# Fitting a minibinder to an archaeal Tfx protein

How do you grip a surface that is both oily and charged? The site on this Tfx family DNA-binding protein from Euryarchaeota mixes tryptophan, proline and small hydrophobic residues with glutamates and arginines. A binder has to cover the nonpolar parts without leaving charged groups cut off from both water and a partner.

The target sequence: MTRTIPNAGDTFLTQRQIEVLSLRERGVTQKSIASQLGTSVANISTIETSARVNISKAEQTITLSKLLKCNIIFNAQEGTELWDLVSRIYTMADNDGTKLAYTEPELVAFLNRGLKHVFNDRKLTSDAEIGLTPDGNLIINPTI

The starting binder, 74 residues long: MEFEEFLEVFKKVLREVGPEEFKKLDDEDLDEVVEIYTERYPELIEIAEYLYEKGGEKGVKKFLRRFKFYRYDR

A model of the two together, with the target as the first chain:
């Protein structure tokens, strides 16, 4: 017996938002949700959009919290190429005296995953903040 | 198709003799990383393909065991 709908608890999502998102994750259309809940498609669309904005803000808040713990944060500008970014990260760590927790291939994989939505042809399509923690880990915060 | 066959051997051998982190990557991540490295180091794929033609998988393995993937300490 799996859980049907998680409890909102002390989060930024309302129970209504969770109900809508739960149905959407199972592939239920907004039209069908509106029918099931006795409301308009427009209202369901608004609820879903607001819920996804709240989730995005919560994710950004967590990333900011992690960045506040970094020894160094730098901004990688739009247009920065992947291998230049790798070089800058290693230089930053060397200058700080911190040993990166990544080998070069690991760093390449990490950056490729973390910047996936803001890379085009191996170049940043927007700015991104890169933070270095005291234990040599990286925090990536792409600017949307 | 011979290049595609070679590429599959290349990735297999990379998992065998390369850094352990390549073994942990799923197939999609490995494909992306290999593409990125071969774009940056075209000789990697050119030499490996030549050695495959001359000595099959064994030749590729010997080459990739000696190839420097690291420029920095862990």

Nothing here is measured in a lab: the structures are computed, and so is the effect of every edit. Each variant is compared with the reference, meaning the best design up to that point. Residues numbered up to 74 are the binder's, and all higher numbers are the target's.

The binder begins with its third helix lying across the target's W83, P105, V108 and A109. Acidic side chains reach toward R113 and R122, while the second helix and the C-terminal loop meet the region around P105.

## The loops and the face of helix 3

Do P19->G and F69->L make the binder less effective? No, the prediction is that it becomes more effective, and this variant is the new reference. Both positions lie in loops. P19 only grazed the target's P105 and F69 rested against it, yet neither replacement holds a steady contact. Y72 picks up V86, while Y37 loses V108. These contacts don't explain the gain, and neither edit can be credited alone.

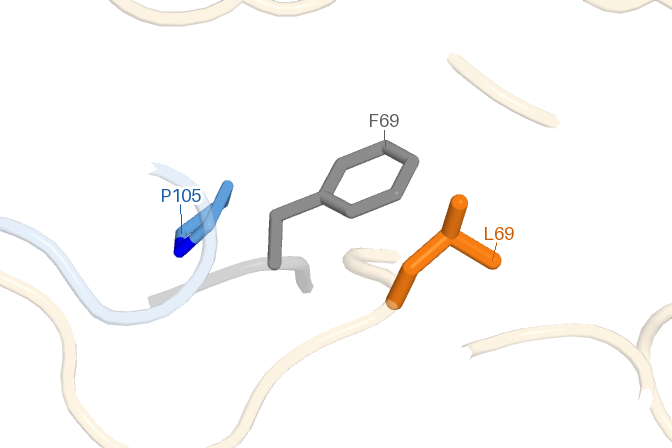
F69->L beside the target's P105, with the old side chain in gray, the new one in orange and target residues in blue. The close-ups each come from a single predicted structure, whose polar contacts are dashed; some don't hold up in repeat predictions, and the text doesn't count them.

What does E32->Y do to the interaction? It is predicted to tighten it, so the edit is kept. On helix 3, the glutamate only brushed N112 and R122, whereas tyrosine lies against V108 and N112. A broad ring probably covers this partly nonpolar spot better than a carboxylate can. Nearby, D26 gains a salt bridge to R113.

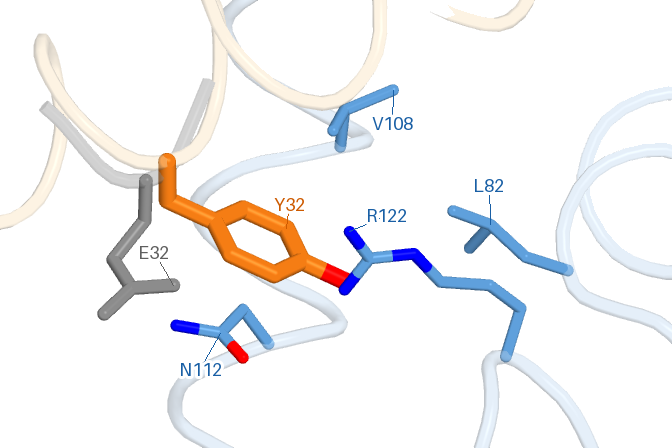
E32->Y with the target's L82, V108, N112 and R122.

Is the variant with V33->A and Y37->L a downgrade? Yes, a predicted downgrade. In the middle of helix 3, V33 covered P105 and A109, but alanine merely skims N112. Leucine at 37 touches P105 and V108, giving up tyrosine's contact with W83 and its hydrogen bond to E104. The binder shifts and the D26 salt bridge breaks. Either smaller side chain could be responsible.

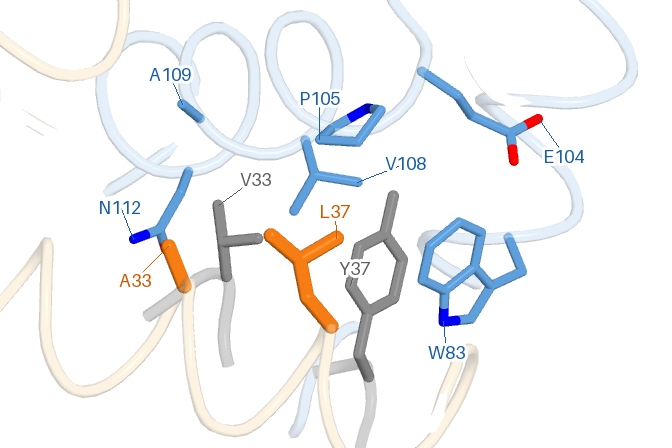
Y37->L and V33->A with the target's W83, E104, P105, V108, A109 and N112.

Do D26->N and V33->E give a stronger binder? No, its computed binding is far weaker, and it has no reliable placement on the target. Asparagine removes the charge with which loop residue D26 paired with R113. In the old pose, glutamate at 33 would press a charge against nonpolar P105 and A109, close to the target's own glutamates. Both look costly.

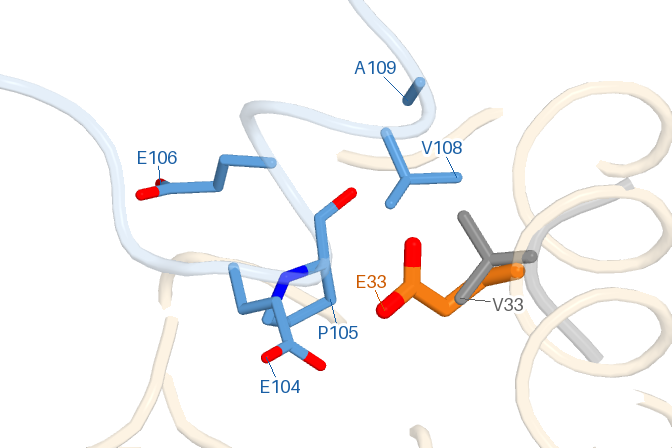
V33->E, laid onto the earlier design's pose, with the target's E104, P105, E106, V108 and A109.

## The arginines and the patch around W83

Would binding suffer with E35->L? No, it is expected to hold steady, and the reference stays as it is. E35 on helix 3 forms a salt bridge with R122, which leucine hardly reaches. The bridge seems dispensable, perhaps because E39, one turn along, also pairs with that arginine. Exposed ion pairs often contribute little, since water competes for both partners.

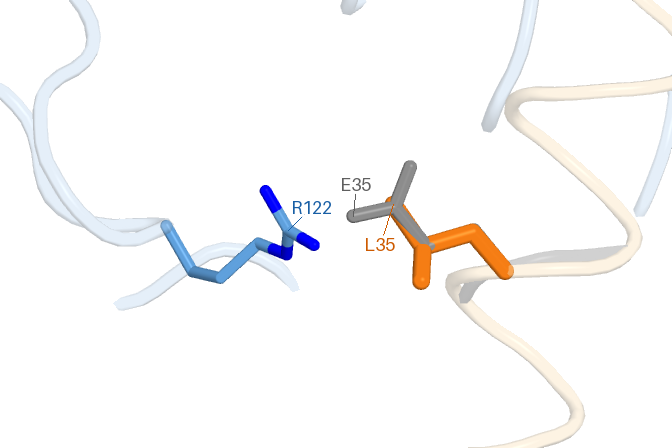
E35->L with the target's R122.

Do D29->P and R71->P leave the binder less effective? Yes, far less in the prediction, which finds no convincing way to dock it. D29 lay against A109 and formed a salt bridge with R113. Proline removes that charge and, lacking a backbone NH, may also disturb helix 3. Loop residue R71 had only a marginal contact with E104, so position 29 is the likelier culprit.

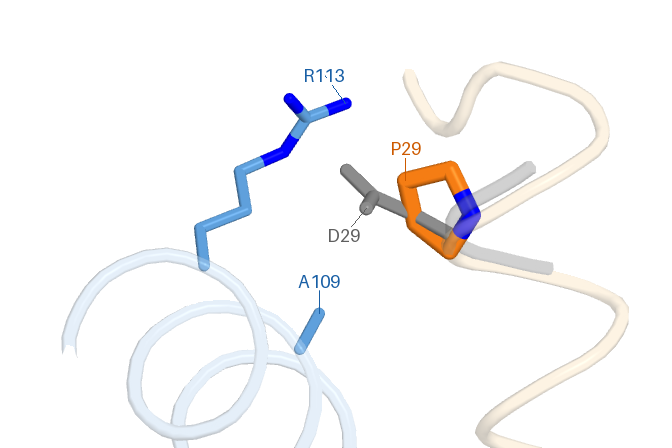
D29->P, laid onto the earlier design's pose, with the target's A109 and R113.

How do I36->V and R71->P affect the interaction? They tighten it in the model, and both pass into the reference. Valine on helix 3 keeps L82, W83 and R122 while letting go of V108. P71 remains as peripheral as the arginine was, but the terminal R74 now makes backbone hydrogen bonds with Y90 and E104. Proline may steady the tail, though the two edits can't be separated. Its presence here also strengthens the case against D29->P.

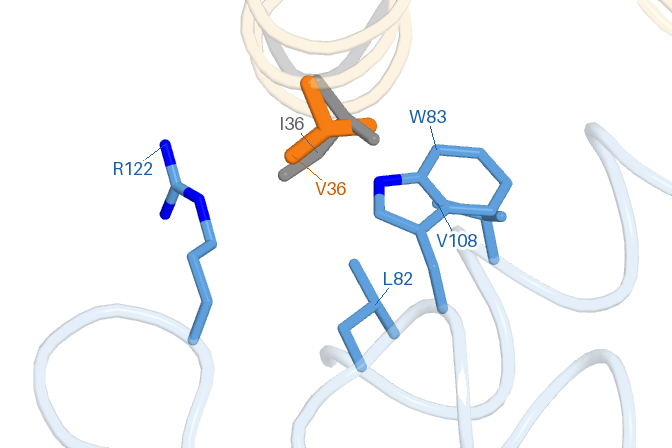
I36->V with the target's L82, W83, V108 and R122.

Should E39->Q with R40->P count as a step down? Yes, a large one by prediction. Glutamine turns the salt bridge with R122 into a neutral hydrogen bond. R40 lay against W83, a natural pairing of arginine with an aromatic ring, and proline makes no lasting contact. It may distort this end of helix 3 as well.

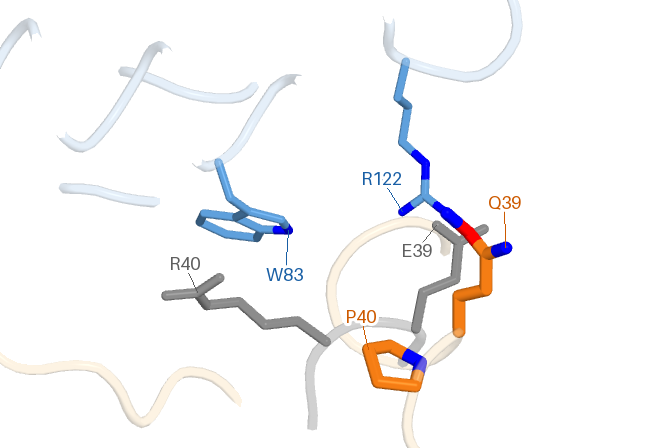
E39->Q and R40->P with the target's W83 and R122.

Is the variant with V36->A and Y70->L a stronger binder? No, it is predicted to be much weaker. Alanine still meets W83, adding a backbone hydrogen bond, but no longer reaches L82 or R122. In the C-terminal loop, Y70 spread across T103, E104 and P105, and leucine holds none of them. R74's hydrogen bonds disappear too. Coverage is lost in two places, so the blame can't be assigned to one.

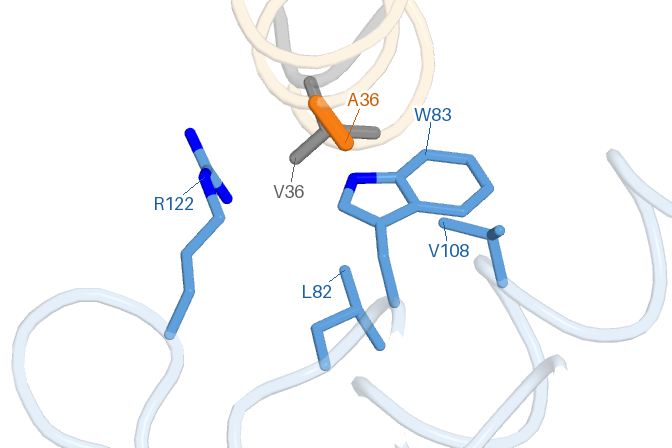
V36->A with the target's L82, W83, V108 and R122.

If V33->F and V36->I were made, would binding suffer? Yes, modelled binding suffers badly. Phenylalanine keeps P105 but loses A109, while isoleucine trades L82 for V108. Neighboring Y37 loses W83, P105 and its hydrogen bond to E104. Earlier references carried isoleucine at 36, so the more likely cause is a ring at 33 too bulky to let the helix settle.

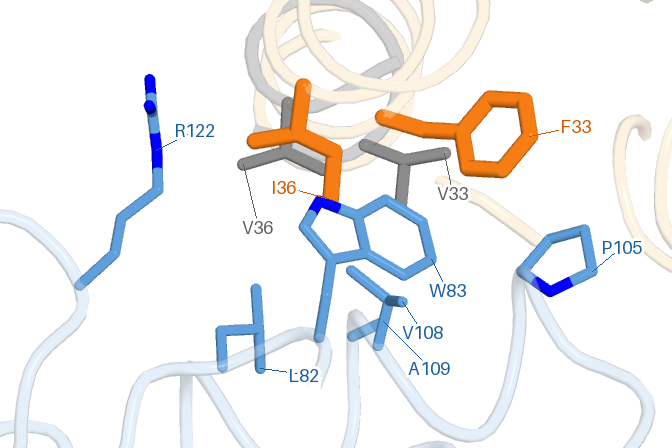
V36->I and V33->F with the target's L82, W83, P105, V108, A109 and R122.

## The rim around T103

Do R40->Y and Y70->S make the binder less effective? Yes, less effective as computed. Tyrosine at 40 keeps W83 and adds a hydrogen bond to E81. Serine at 70 hydrogen-bonds to E104 but is too short to cover T103 and P105, and Y37 comes away from W83 and P105. The new polar contacts apparently don't repay the lost packing.

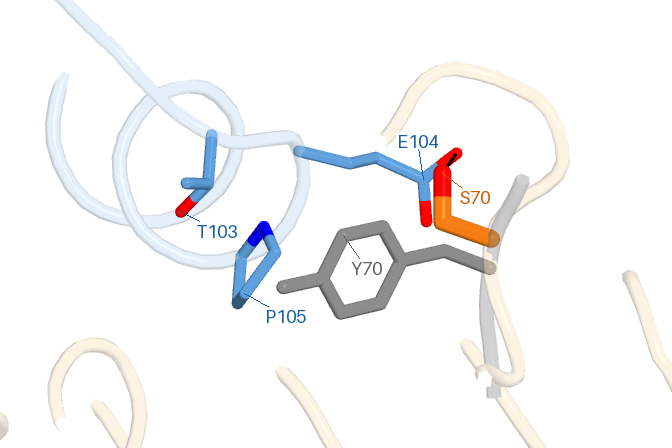
Y70->S with the target's T103, E104 and P105.

What happens to the interaction with E21->H? It loosens greatly in the prediction. E21 on helix 2 sits against T103 and E106, so removing a negative charge next to another might seem helpful. Histidine touches T103 and P105 and makes a backbone hydrogen bond to T103, but Y70 loses T103 and R74 loses its hydrogen bond to Y90. The ring may crowd the tail, although the contacts don't fully account for so large a drop.

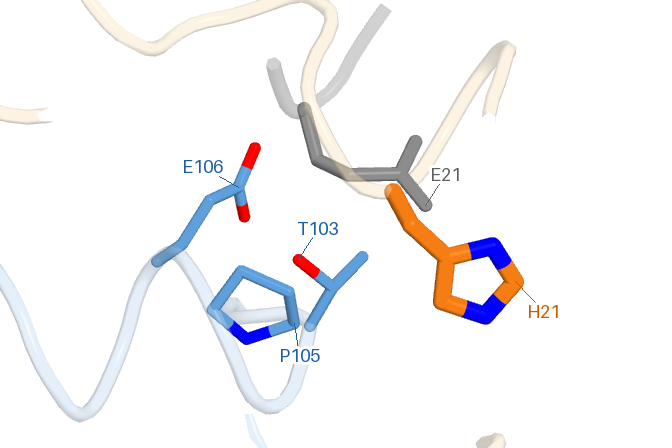
E21->H with the target's T103, P105 and E106.

## Helix 3's tyrosines and their surroundings

Is the D26->V and Y37->I variant a downgrade from the reference? Yes, the model makes it a steep one, with a different pose. Valine at 26 has no charge to offer R113 and loses touch with the target. Isoleucine at 37 retains P105, but neither W83 nor the hydrogen bond to E104. Losing polar links on opposite sides of the site may free the binder to move.

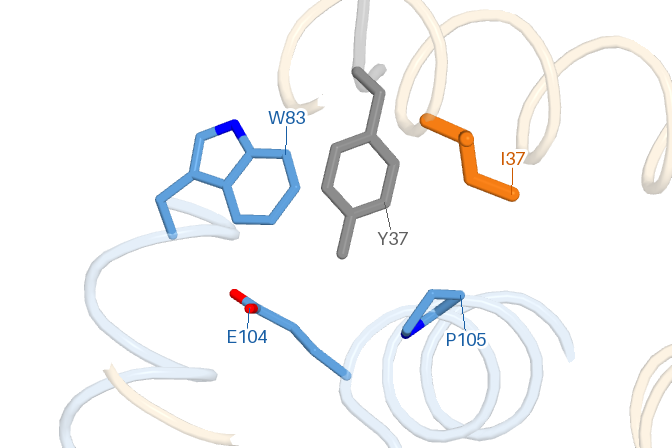
Y37->I with the target's W83, E104 and P105.

Do Y37->F and R40->K produce a stronger binder? No, a far weaker one is predicted, conservative as both edits look. Lysine still lies on W83. Phenylalanine keeps P105 but loses W83, and has no hydroxyl for E104. The binder slides, bringing E21 to Y102, F110 and R113 and breaking the D26 salt bridge. A similar shift accompanied Y37->L, which points toward position 37.

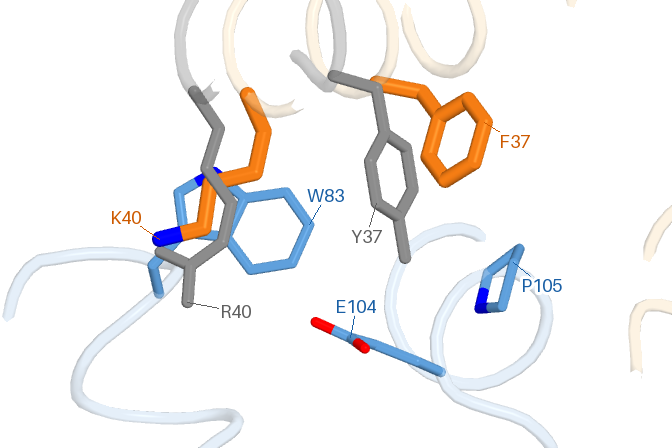
Y37->F and R40->K with the target's W83, E104 and P105.

Would E21->K together with Y32->E hurt binding? Yes, severely according to the prediction, which yields no trustworthy pose. Glutamate at 32 gives up the ring that covered V108 and N112. Yet the starting design docked with that glutamate, so lysine at 21 may add harm of its own, despite a charge that ought to suit E106.

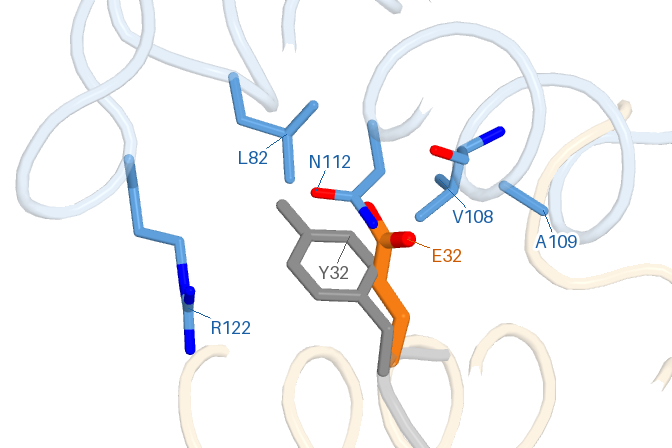
Y32->E, laid onto the earlier design's pose, with the target's L82, V108, A109, N112 and R122.

Do Y37->F and R74->K render the binder less effective? Yes, much less in the model. Here phenylalanine touches W83, P105 and V108, but the hydrogen bond to E104 is gone and the binder slides again. R74 had tied the tail to Y90 and E104 through packing, backbone hydrogen bonds and a salt bridge with E104. Lysine keeps the charge and none of those contacts.

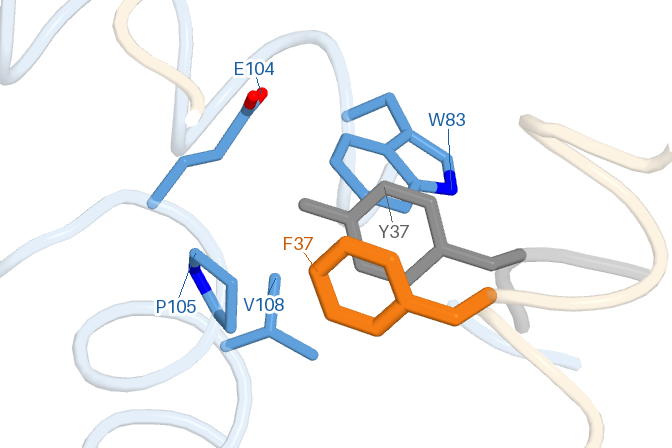
Y37->F with the target's W83, E104, P105 and V108.

What do E35->W and Y37->F do to the interaction? The predicted interaction loosens drastically, leaving no dependable pose. The edits remove the E35 salt bridge to R122 and the Y37 hydrogen bond to E104. Since leucine was tolerated at 35, the lost charge is an unlikely explanation. The missing hydroxyl, perhaps compounded by tryptophan's bulk, is more plausible.

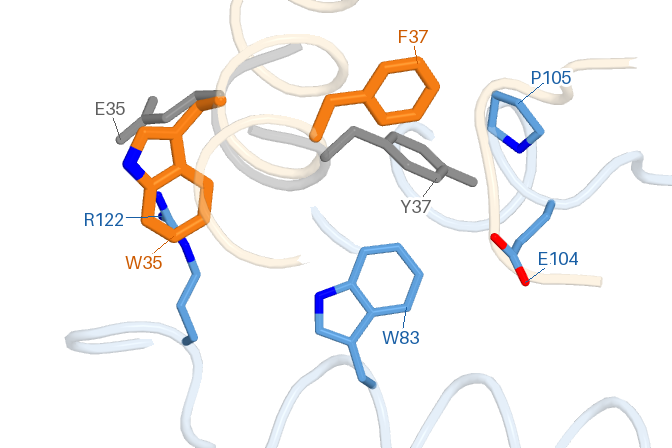
Y37->F and E35->W, laid onto the earlier design's pose, with the target's W83, E104, P105 and R122.

Should Y32->T be considered a downgrade? Yes, it is a predicted downgrade. Threonine still touches N112 but falls short of V108, and D29 no longer packs against R113. Like the original glutamate, it leaves V108 without cover from this position, which suggests that tyrosine's value lies in its long, flat surface.

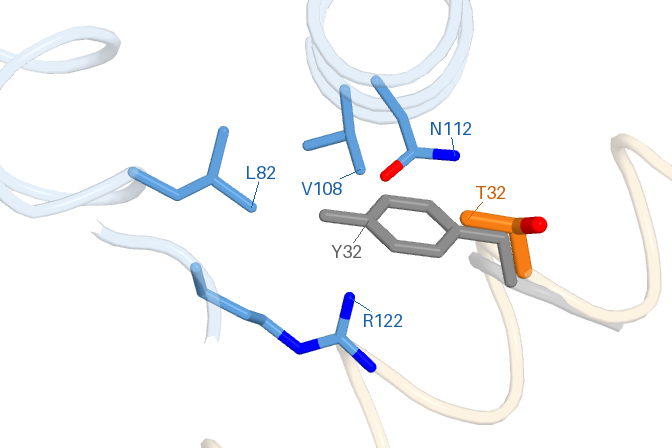
Y32->T with the target's L82, V108, N112 and R122.

Is the variant with Y37->F and P71->Y a stronger binder? No, it is expected to be far weaker. Tyrosine at 71 reaches T103, where proline only grazed E104, and phenylalanine rests against W83, E104, P105 and V108. Even so, the hydrogen bond to E104 is absent, the binder shifts and D26 parts from R113. Ample packing does not seem to replace the directional hold of the hydroxyl.

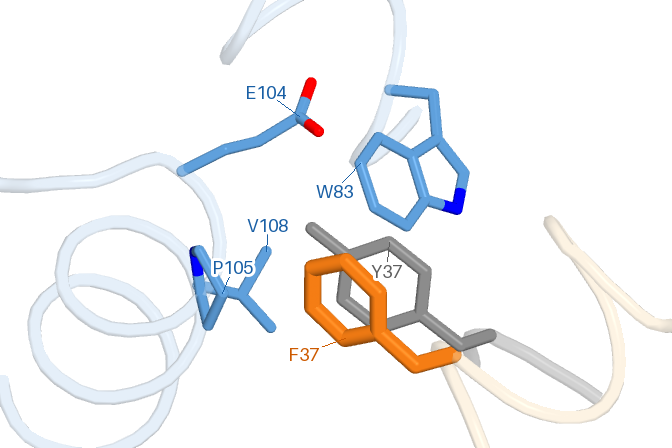
Y37->F with the target's W83, E104, P105 and V108.

## The whole interface

The best design is the reference established by I36->V and R71->P, which also carries P19->G, F69->L and E32->Y. Its predicted binding is far better than that of the starting design, and its modelled interface is confident.

Its sequence: MEFEEFLEVFKKVLREVGGEEFKKLDDEDLDYVVEVYTERYPELIEIAEYLYEKGGEKGVKKFLRRFKLYPYDR

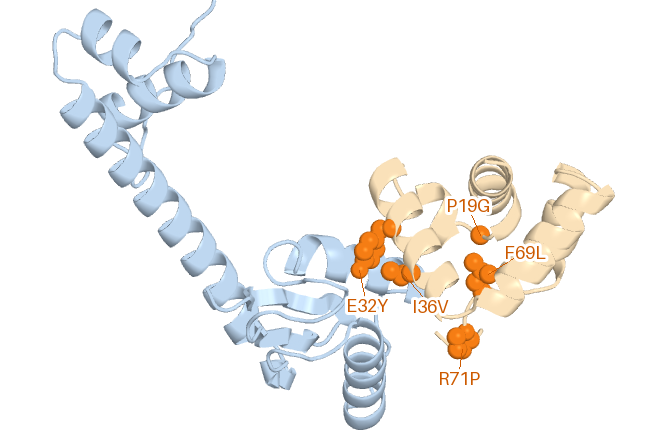
The final complex, with the target in pale blue, the binder in pale orange and the side chains that differ from the start as orange spheres.

## What this target wants

The predictions favor a helix with closely fitted side chains over the target's nonpolar center. That means tyrosine at 32 to cover V108 and N112, valine at 33 against P105 and A109, and a medium branched residue at 36 against L82 and W83. At 37 they favor tyrosine, whose ring meets W83 and P105 while its hydroxyl bonds to E104. Every variant lacking it fares worse and shifts or loses its pose, although each also carries a second edit.

Around the edge, the predictions favor keeping glutamate at 21, aspartates at 26 and 29 facing R113, E39 facing R122 and R40 on W83. In the tail, they favor Y70 across T103, E104 and P105, proline at 71, and R74 against Y90 and E104. Of these, only position 21 is tested alone. Position 35 can give up its salt bridge for leucine at no notable computed cost.

The changes to avoid, on these predictions, are a charge or a large ring at 33, proline in helix 3, smaller replacements for the interface tyrosines, and histidine or lysine at 21. A new contact is of little use if the binder must leave its seat to make it.